Mutations at the interface between a nanobody and ubiquitin-like protein 4A

The starting design was a 117-residue nanobody modelled against the strands and neighboring loops of the ubiquitin-like domain of ubiquitin-like protein 4A from Xenopus tropicalis. Every structure here was predicted, and every verdict on binding was computed from those structures rather than measured.

Target sequence: MQLTVKALKGKEANIQVSEGDTVLAVKRLVEEKLKVPVSQQRLLFRGKALADEHCLAHYSIGPGSRLNLMVKEQVA

Starting nanobody, numbered sequentially along the chain: EVQLVESGGGLVQPGRSLTLSCAASGSSIIDALMGWYRQAPGKQRELVAAVLETETDYADSVKGRFTISRDNAKNSIYLQMNSLRPEDTALYYCARMWDEDEDGFYWGQGTQVTVSS

Predicted complex (target, then binder):
């Protein structure tokens, strides 16, 4: 299934995933597509942060869903 | 249900500072992605800053000058704006970003910030 991942700064990526894929696996695809390190990613669905260990089906994420990406800024 | 009320806008000279406030009511902001957007005349509304829990993100044009913060006890967020420039002139909106049905944002009415000599 195809998902859209949109960063708060307006960049988008389409990714191909399965409902059984973990959030961590999705973050790895986002790192490849948008060049954001996994450790700096916060993925959200419907305003809630997604946990790395859960699969997409756990959150009822289906085809054509839109995820939001917040990039963690390092604090000096 | 959810209401956002901005305050703190005004007319200031370039190089000065201003603090915007946004008080939320009707729902807690603790688990919410909150932020500030701005819209200058003739331009699209753009993200200025966002906060989720303790994590923040900023537009490149404001990094190092603006700081978003939140106060869960007051159910409020703030935007500290330093080193203001004329190009920061805009209507500033507080937002609760809820992607229910992919478009669920709650917006305030906006507070005007004008930076002019």
């Amino acid at each position: 299934m195809q998902l859209t991942v949109k960063a708060l700064k307006g960049k988008e990526a389409n990714i191909q995933v399965s409902e059984g894929d973990t959030v961590l696996a999705v973050k790895r695809l986002v790192e490849e597509k948008l060049k954001v390190p996994v450790s700096q990613q916060r993925l959200l669905f419907r305003g809630k942060a997604l946990a790395d260990e859960h699969c997409l089906a756990h959150y009822s994420i289906g085809p054509g869903s839109r995820l939001n990406l917040m990039v963690k800024e390092q604090v000096a | 249900e959810v209401q956002l009320v901005e305050s703190g806008g005004g007319l200031v000279q370039p190089g000065r500072s201003l603090t915007l406030s946004c008080a939320a009511s009707g729902s807690s902001i603790i688990d919410a992605l909150m932020g500030w957007y701005r819209q200058a005349p003739g331009k699209q509304r753009e993200l200025v800053a966002a906060v989720l829990e303790t994590e923040t993100d900023y537009a490149d044009s404001v990094k190092g000058r603006f700081t978003i913060s939140r106060d869960n006890a007051k159910n409020s967020i703030y935007l500290q704006m330093n080193s203001l420039r004329p190009e920061d002139t805009a209507l500033y909106y507080c937002a609760r970003m809820w992607d229910e049905d992919e478009d669920g944002f709650y917006w305030g009415q906006g507070t005007q910030v004008t930076v002019s000599s």

CDR2 supplied much of the interface. Its L52 lay against the target's hydrophobic L44 and M70, its E55 and D57 formed salt bridges with target R42 and K9, respectively, and its T56 and Y58 added backbone hydrogen bonds. Elsewhere, L33 in CDR1 touched target L44, framework L47 met target L8, and E102 in CDR3 rested on target R66. This design was the first reference, the running best on which each round was built and against which it was judged.

Round 1 made the CDR2 mutation L52F, which was computed to be unfavorable. Leucine had touched target L44 and M70, whereas the phenylalanine variant could not be placed reliably, leaving no contacts to explain the result. The reference stood.

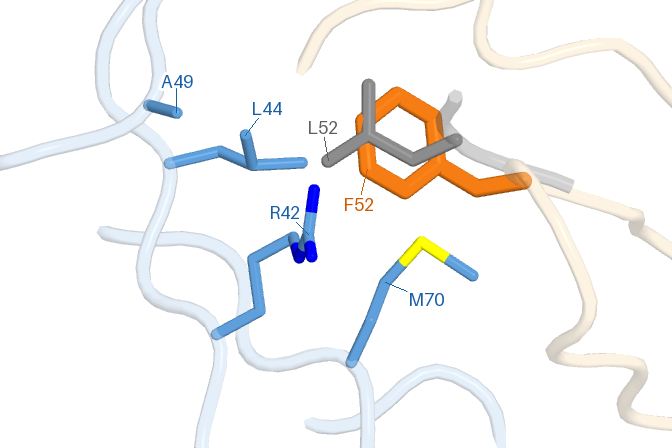
L52F near target R42, L44, A49 and M70, with the old side chain gray, the new one orange and target residues blue. The close-ups each come from a single predicted structure, whose polar contacts are dashed; only those that persist from model to model count as bonds in the text.

In round 2, D57E in CDR2 was computed to be strongly favorable and entered the reference. Aspartate had paired with target K9 and touched M70, but lay near the like-charged E73. Glutamate packed against target K9, M70 and V71 and hydrogen-bonded to the V71 backbone, while binder D103 gained contact with target R66. The extra methylene probably let the carboxylate reach a backbone partner and escape repulsion.

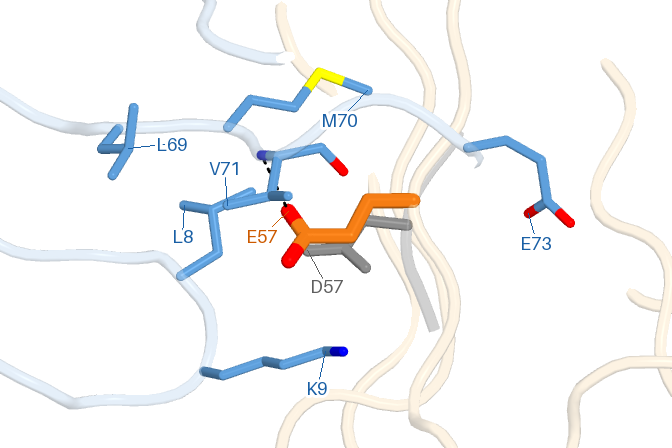
D57E with target K9, M70, V71 and E73.

Round 3 combined A50K and E57A in CDR2, a pair computed to be strongly unfavorable. Binder A50 had only grazed target L8 and M70, and the variant had no dependable binding mode. Alanine cannot make glutamate's hydrogen bond to target V71, and lysine would bring charge toward a hydrophobic surface, so either mutation could have been responsible.

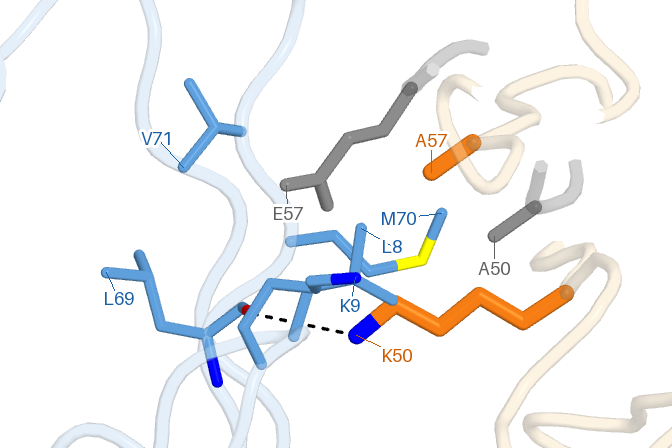
E57A and A50K beside target L8, K9, M70 and V71.

The CDR3 mutation D103N, in round 4, was computed to be neutral and was not kept. A hydrogen bond to target R66 replaced aspartate's salt bridge and packing there, suggesting that an uncharged polar partner served about as well.

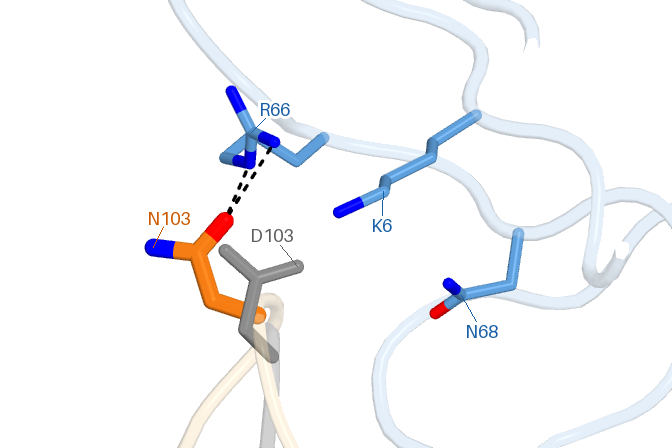
D103N near target K6, R66 and N68.

Round 5 tried L52F again, now alongside E57, and it was computed to be favorable. In this background leucine touched only target M70, while the aromatic ring spread across R42, L44, A49 and M70. Binder E102 also gained target F45 and R46, although binder E55 lost its packing against target R42. F52 was carried forward, and the contrast with round 1 suggested that its benefit depended on the glutamate at binder position 57.

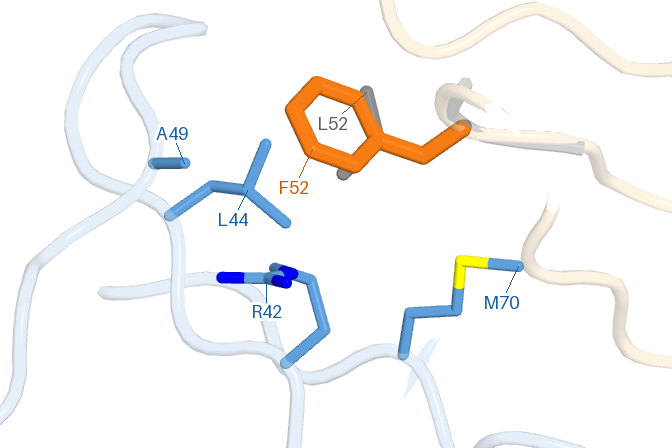
L52F among target R42, L44, A49 and M70.

In round 6, L33W in CDR1 was computed to be strongly unfavorable. Leucine had nestled against target L8, L44 and M70, and no convincing complex emerged with tryptophan. The indole was probably too bulky for that space.

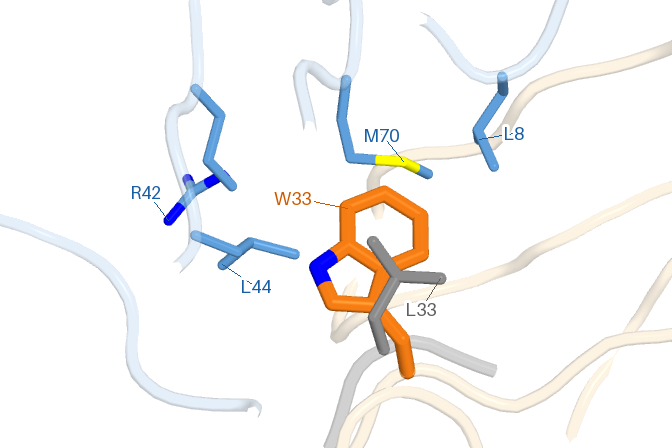
L33W with target L8, R42, L44 and M70.

Round 7 paired E55R in CDR2 with D101N in CDR3, and the result was computed to be strongly unfavorable. Binder E55 had formed salt bridges with target R42 and K72, while binder D101 scarcely reached target R46. The variant's placement was uncertain. Reversing the charge between two basic residues seemed the likelier cause, though it was not tested alone.

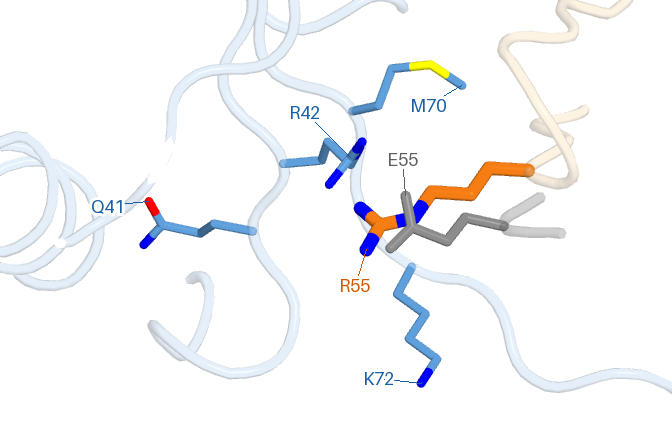
E55R beside target R42, M70 and K72.

A50S in CDR2 followed in round 8 and was computed to be strongly unfavorable. Serine, like alanine, only brushed target L8 and M70, but binder L33 lost target M70 and binder M97 lost target G47. A hydroxyl may have been poorly accommodated there, although the contacts did not readily explain so large an effect.

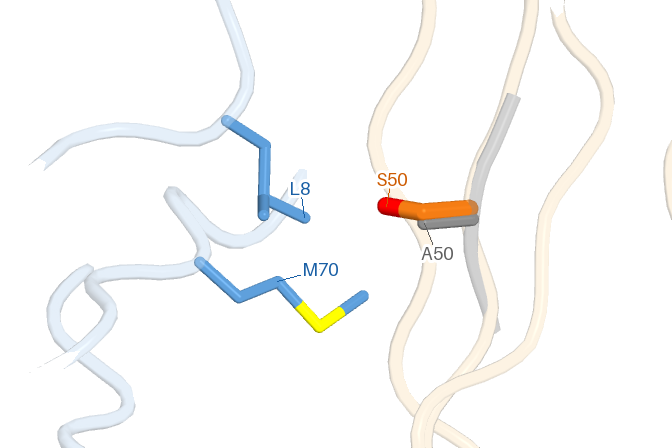
A50S next to target L8 and M70.

Round 9 introduced E55A alone, which was computed to be strongly unfavorable. Alanine could offer neither the salt bridges to target R42 and K72 nor comparable packing, and the nanobody found no reliable placement. Stripping this CDR2 side chain was apparently costly even without charge reversal.

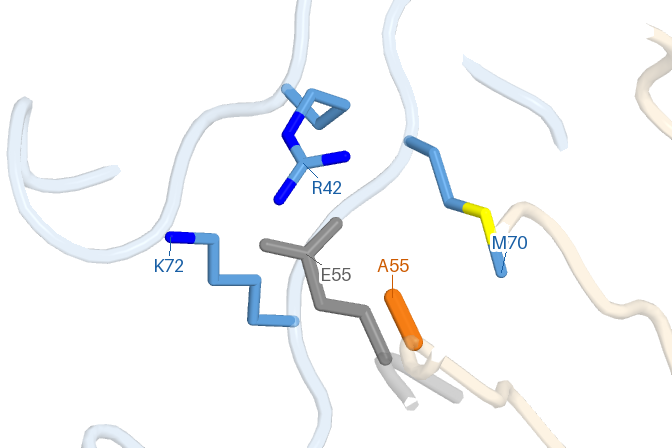
E55A with target R42, M70 and K72.

The CDR2 mutations of round 10, F52I and A59L, were together computed to be unfavorable. Isoleucine retained only target M70 from the ring's broad footprint, while binder residue 59 still made only glancing contact with target K9. Lost coverage was the plausible cause, and new contacts from binder K63 to target E73 and binder E102 to target R66 did not compensate.

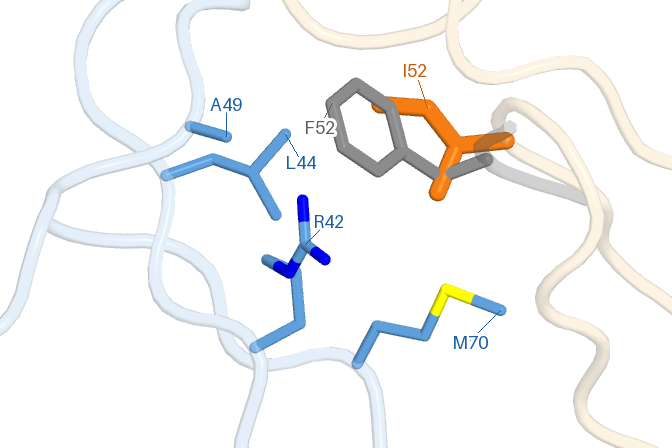
F52I near target R42, L44, A49 and M70.

In round 11, E102D in CDR3 was computed to make little difference, and the reference stayed. The shorter acid gave up packing against target F45 and R46, and binder D103 lost its packing on target R66, implying that these contacts contributed little.

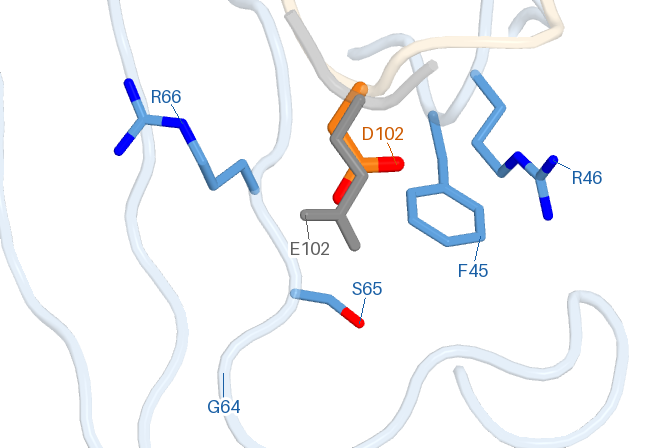
E102D beside target F45, R46, S65 and R66.

Round 12 joined E57Y in CDR2 to D103E in CDR3, and the combination was computed to be strongly unfavorable. No trustworthy complex was predicted. Tyrosine may have fitted poorly where glutamate met the target's V71 backbone, but a disturbed salt bridge between binder residue 103 and target R66 could not be excluded.

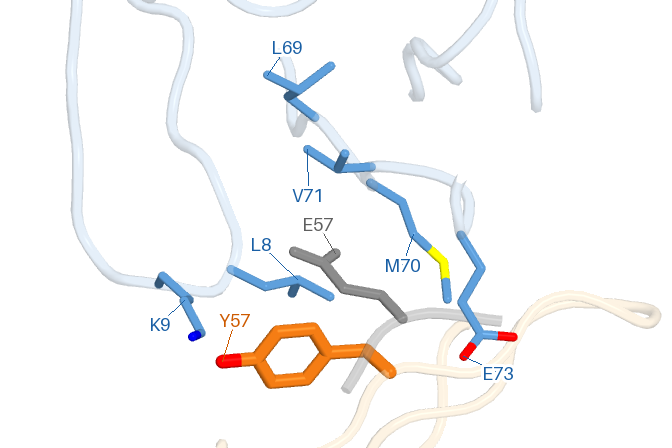
E57Y with target K9, M70, V71 and E73.

F52A and E57T, made together in CDR2 in round 13, were computed to be strongly unfavorable. The variant had no well-defined position on the target. It lacked both the ring that had covered target L44 and M70 and the long acid that had reached V71, and the two losses could not be separated.

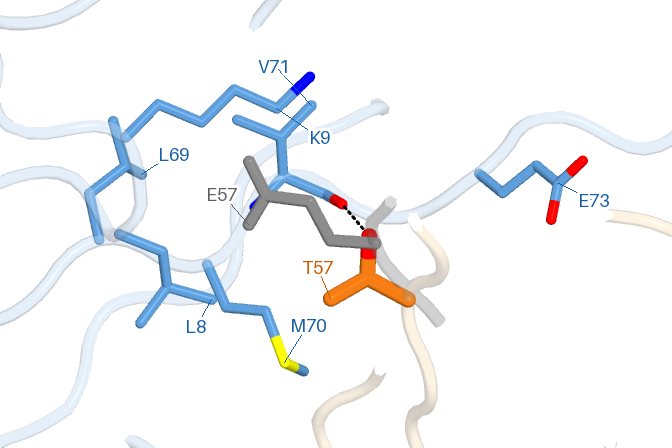
E57T near target K9, M70, V71 and E73.

Round 14 brought T56L and E57L into CDR2, with an effect computed to be strongly unfavorable. Binder T56 had bonded to target E73 backbone to backbone, which leucine could in principle also do, whereas the bond from binder E57 to target V71 required a polar side chain. That pointed tentatively to position 57, though no reliable structure was available to support the inference.

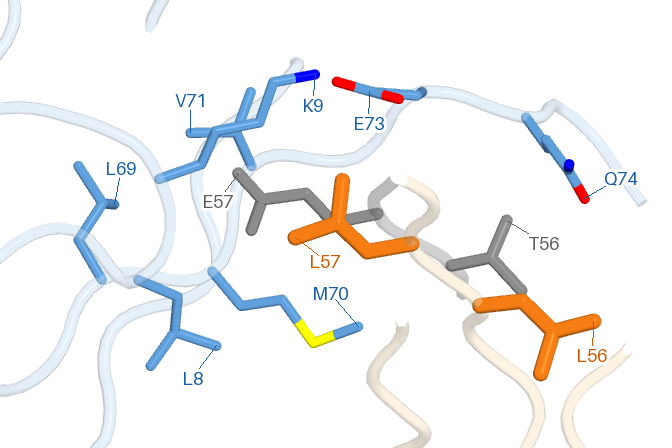
E57L and T56L alongside target K9, M70, V71 and E73.

In round 15, E102I was computed to be neutral and was not adopted. Isoleucine kept contact with target R46 but let go of F45. Like round 11, this suggested a tolerant CDR3 position, one that did not need a charge.

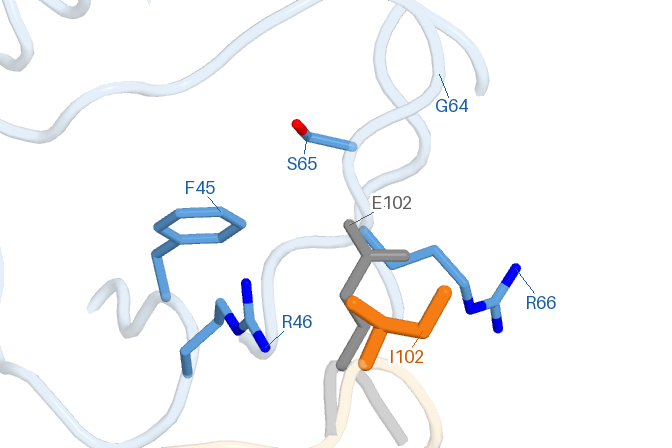
E102I with target F45, R46 and R66.

Round 16 combined T56V in CDR2 with W98S in CDR3, and the pair was computed to be favorable, becoming the reference. Valine preserved the backbone hydrogen bond to target E73 and added packing against it. Tryptophan had merely skimmed target R46 and G47, whereas serine bonded to G47 backbone to backbone, perhaps because a smaller residue let the loop approach. Binder E102 gained a hydrogen bond to the target's R66 backbone, and binder L33 lost target L44. Neither mutation could be credited alone.

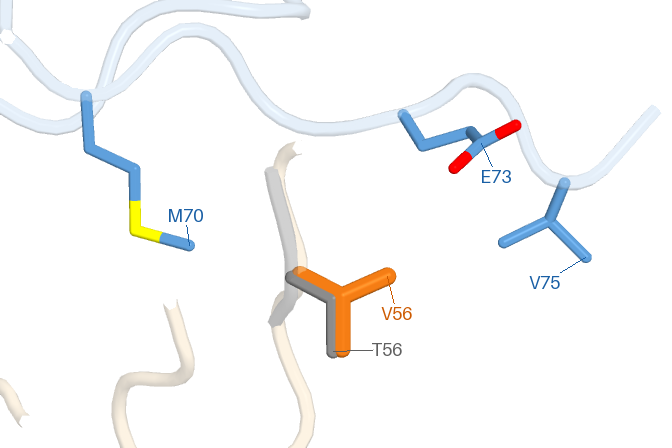
T56V near target M70, E73 and V75.

In round 17, E55W in CDR2 was computed to be unfavorable. Tryptophan exchanged the salt bridges for packing across target Q40, Q41, R42, M70 and K72, while binder E53 paired with target R42. These contacts may have partly replaced the lost ones, which would explain a smaller penalty than with alanine.

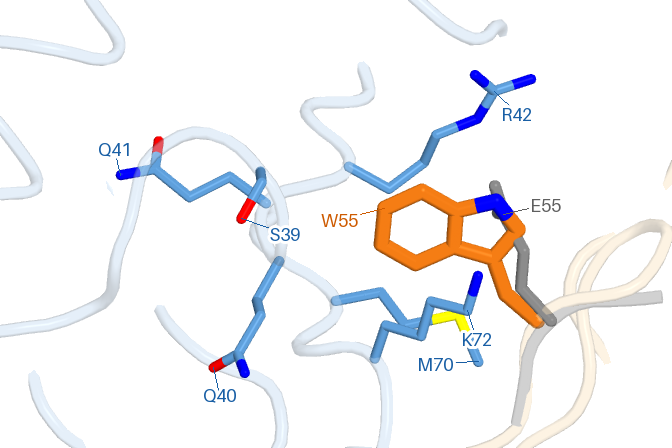
E55W among target Q40, Q41, R42, M70 and K72.

The best design was that of round 16, carrying L52F, T56V, D57E and W98S. It was computed to be far more favorable than the start, and its interface was predicted with confidence.

Final nanobody: EVQLVESGGGLVQPGRSLTLSCAASGSSIIDALMGWYRQAPGKQRELVAAVFETEVEYADSVKGRFTISRDNAKNSIYLQMNSLRPEDTALYYCARMSDEDEDGFYWGQGTQVTVSS

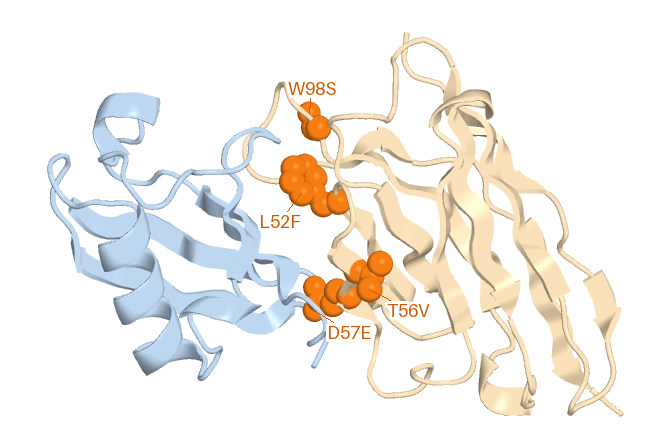
The final complex, with the target pale blue, the binder pale orange and side chains that differ from the start as orange spheres.

Overall, the predictions favored a binder that covered the target's hydrophobic L8, L44 and M70 and secured the surrounding residues with polar contacts. CDR2 carried much of this interface, with glutamate at 57 reaching the target's V71 backbone, phenylalanine at 52 giving broad coverage once that glutamate was present, and glutamate at 55 pairing with target R42 and K72. Binder L33 and A50 were best left alone, and V56 with S98 helped as a pair. In CDR3, position 102 tolerated aspartate or isoleucine, and 103 tolerated asparagine. The predictions argued against a bulky ring at binder position 33, a polar side chain at 50 and loss of the acid at 55, and they disfavored every combination that replaced F52 or E57.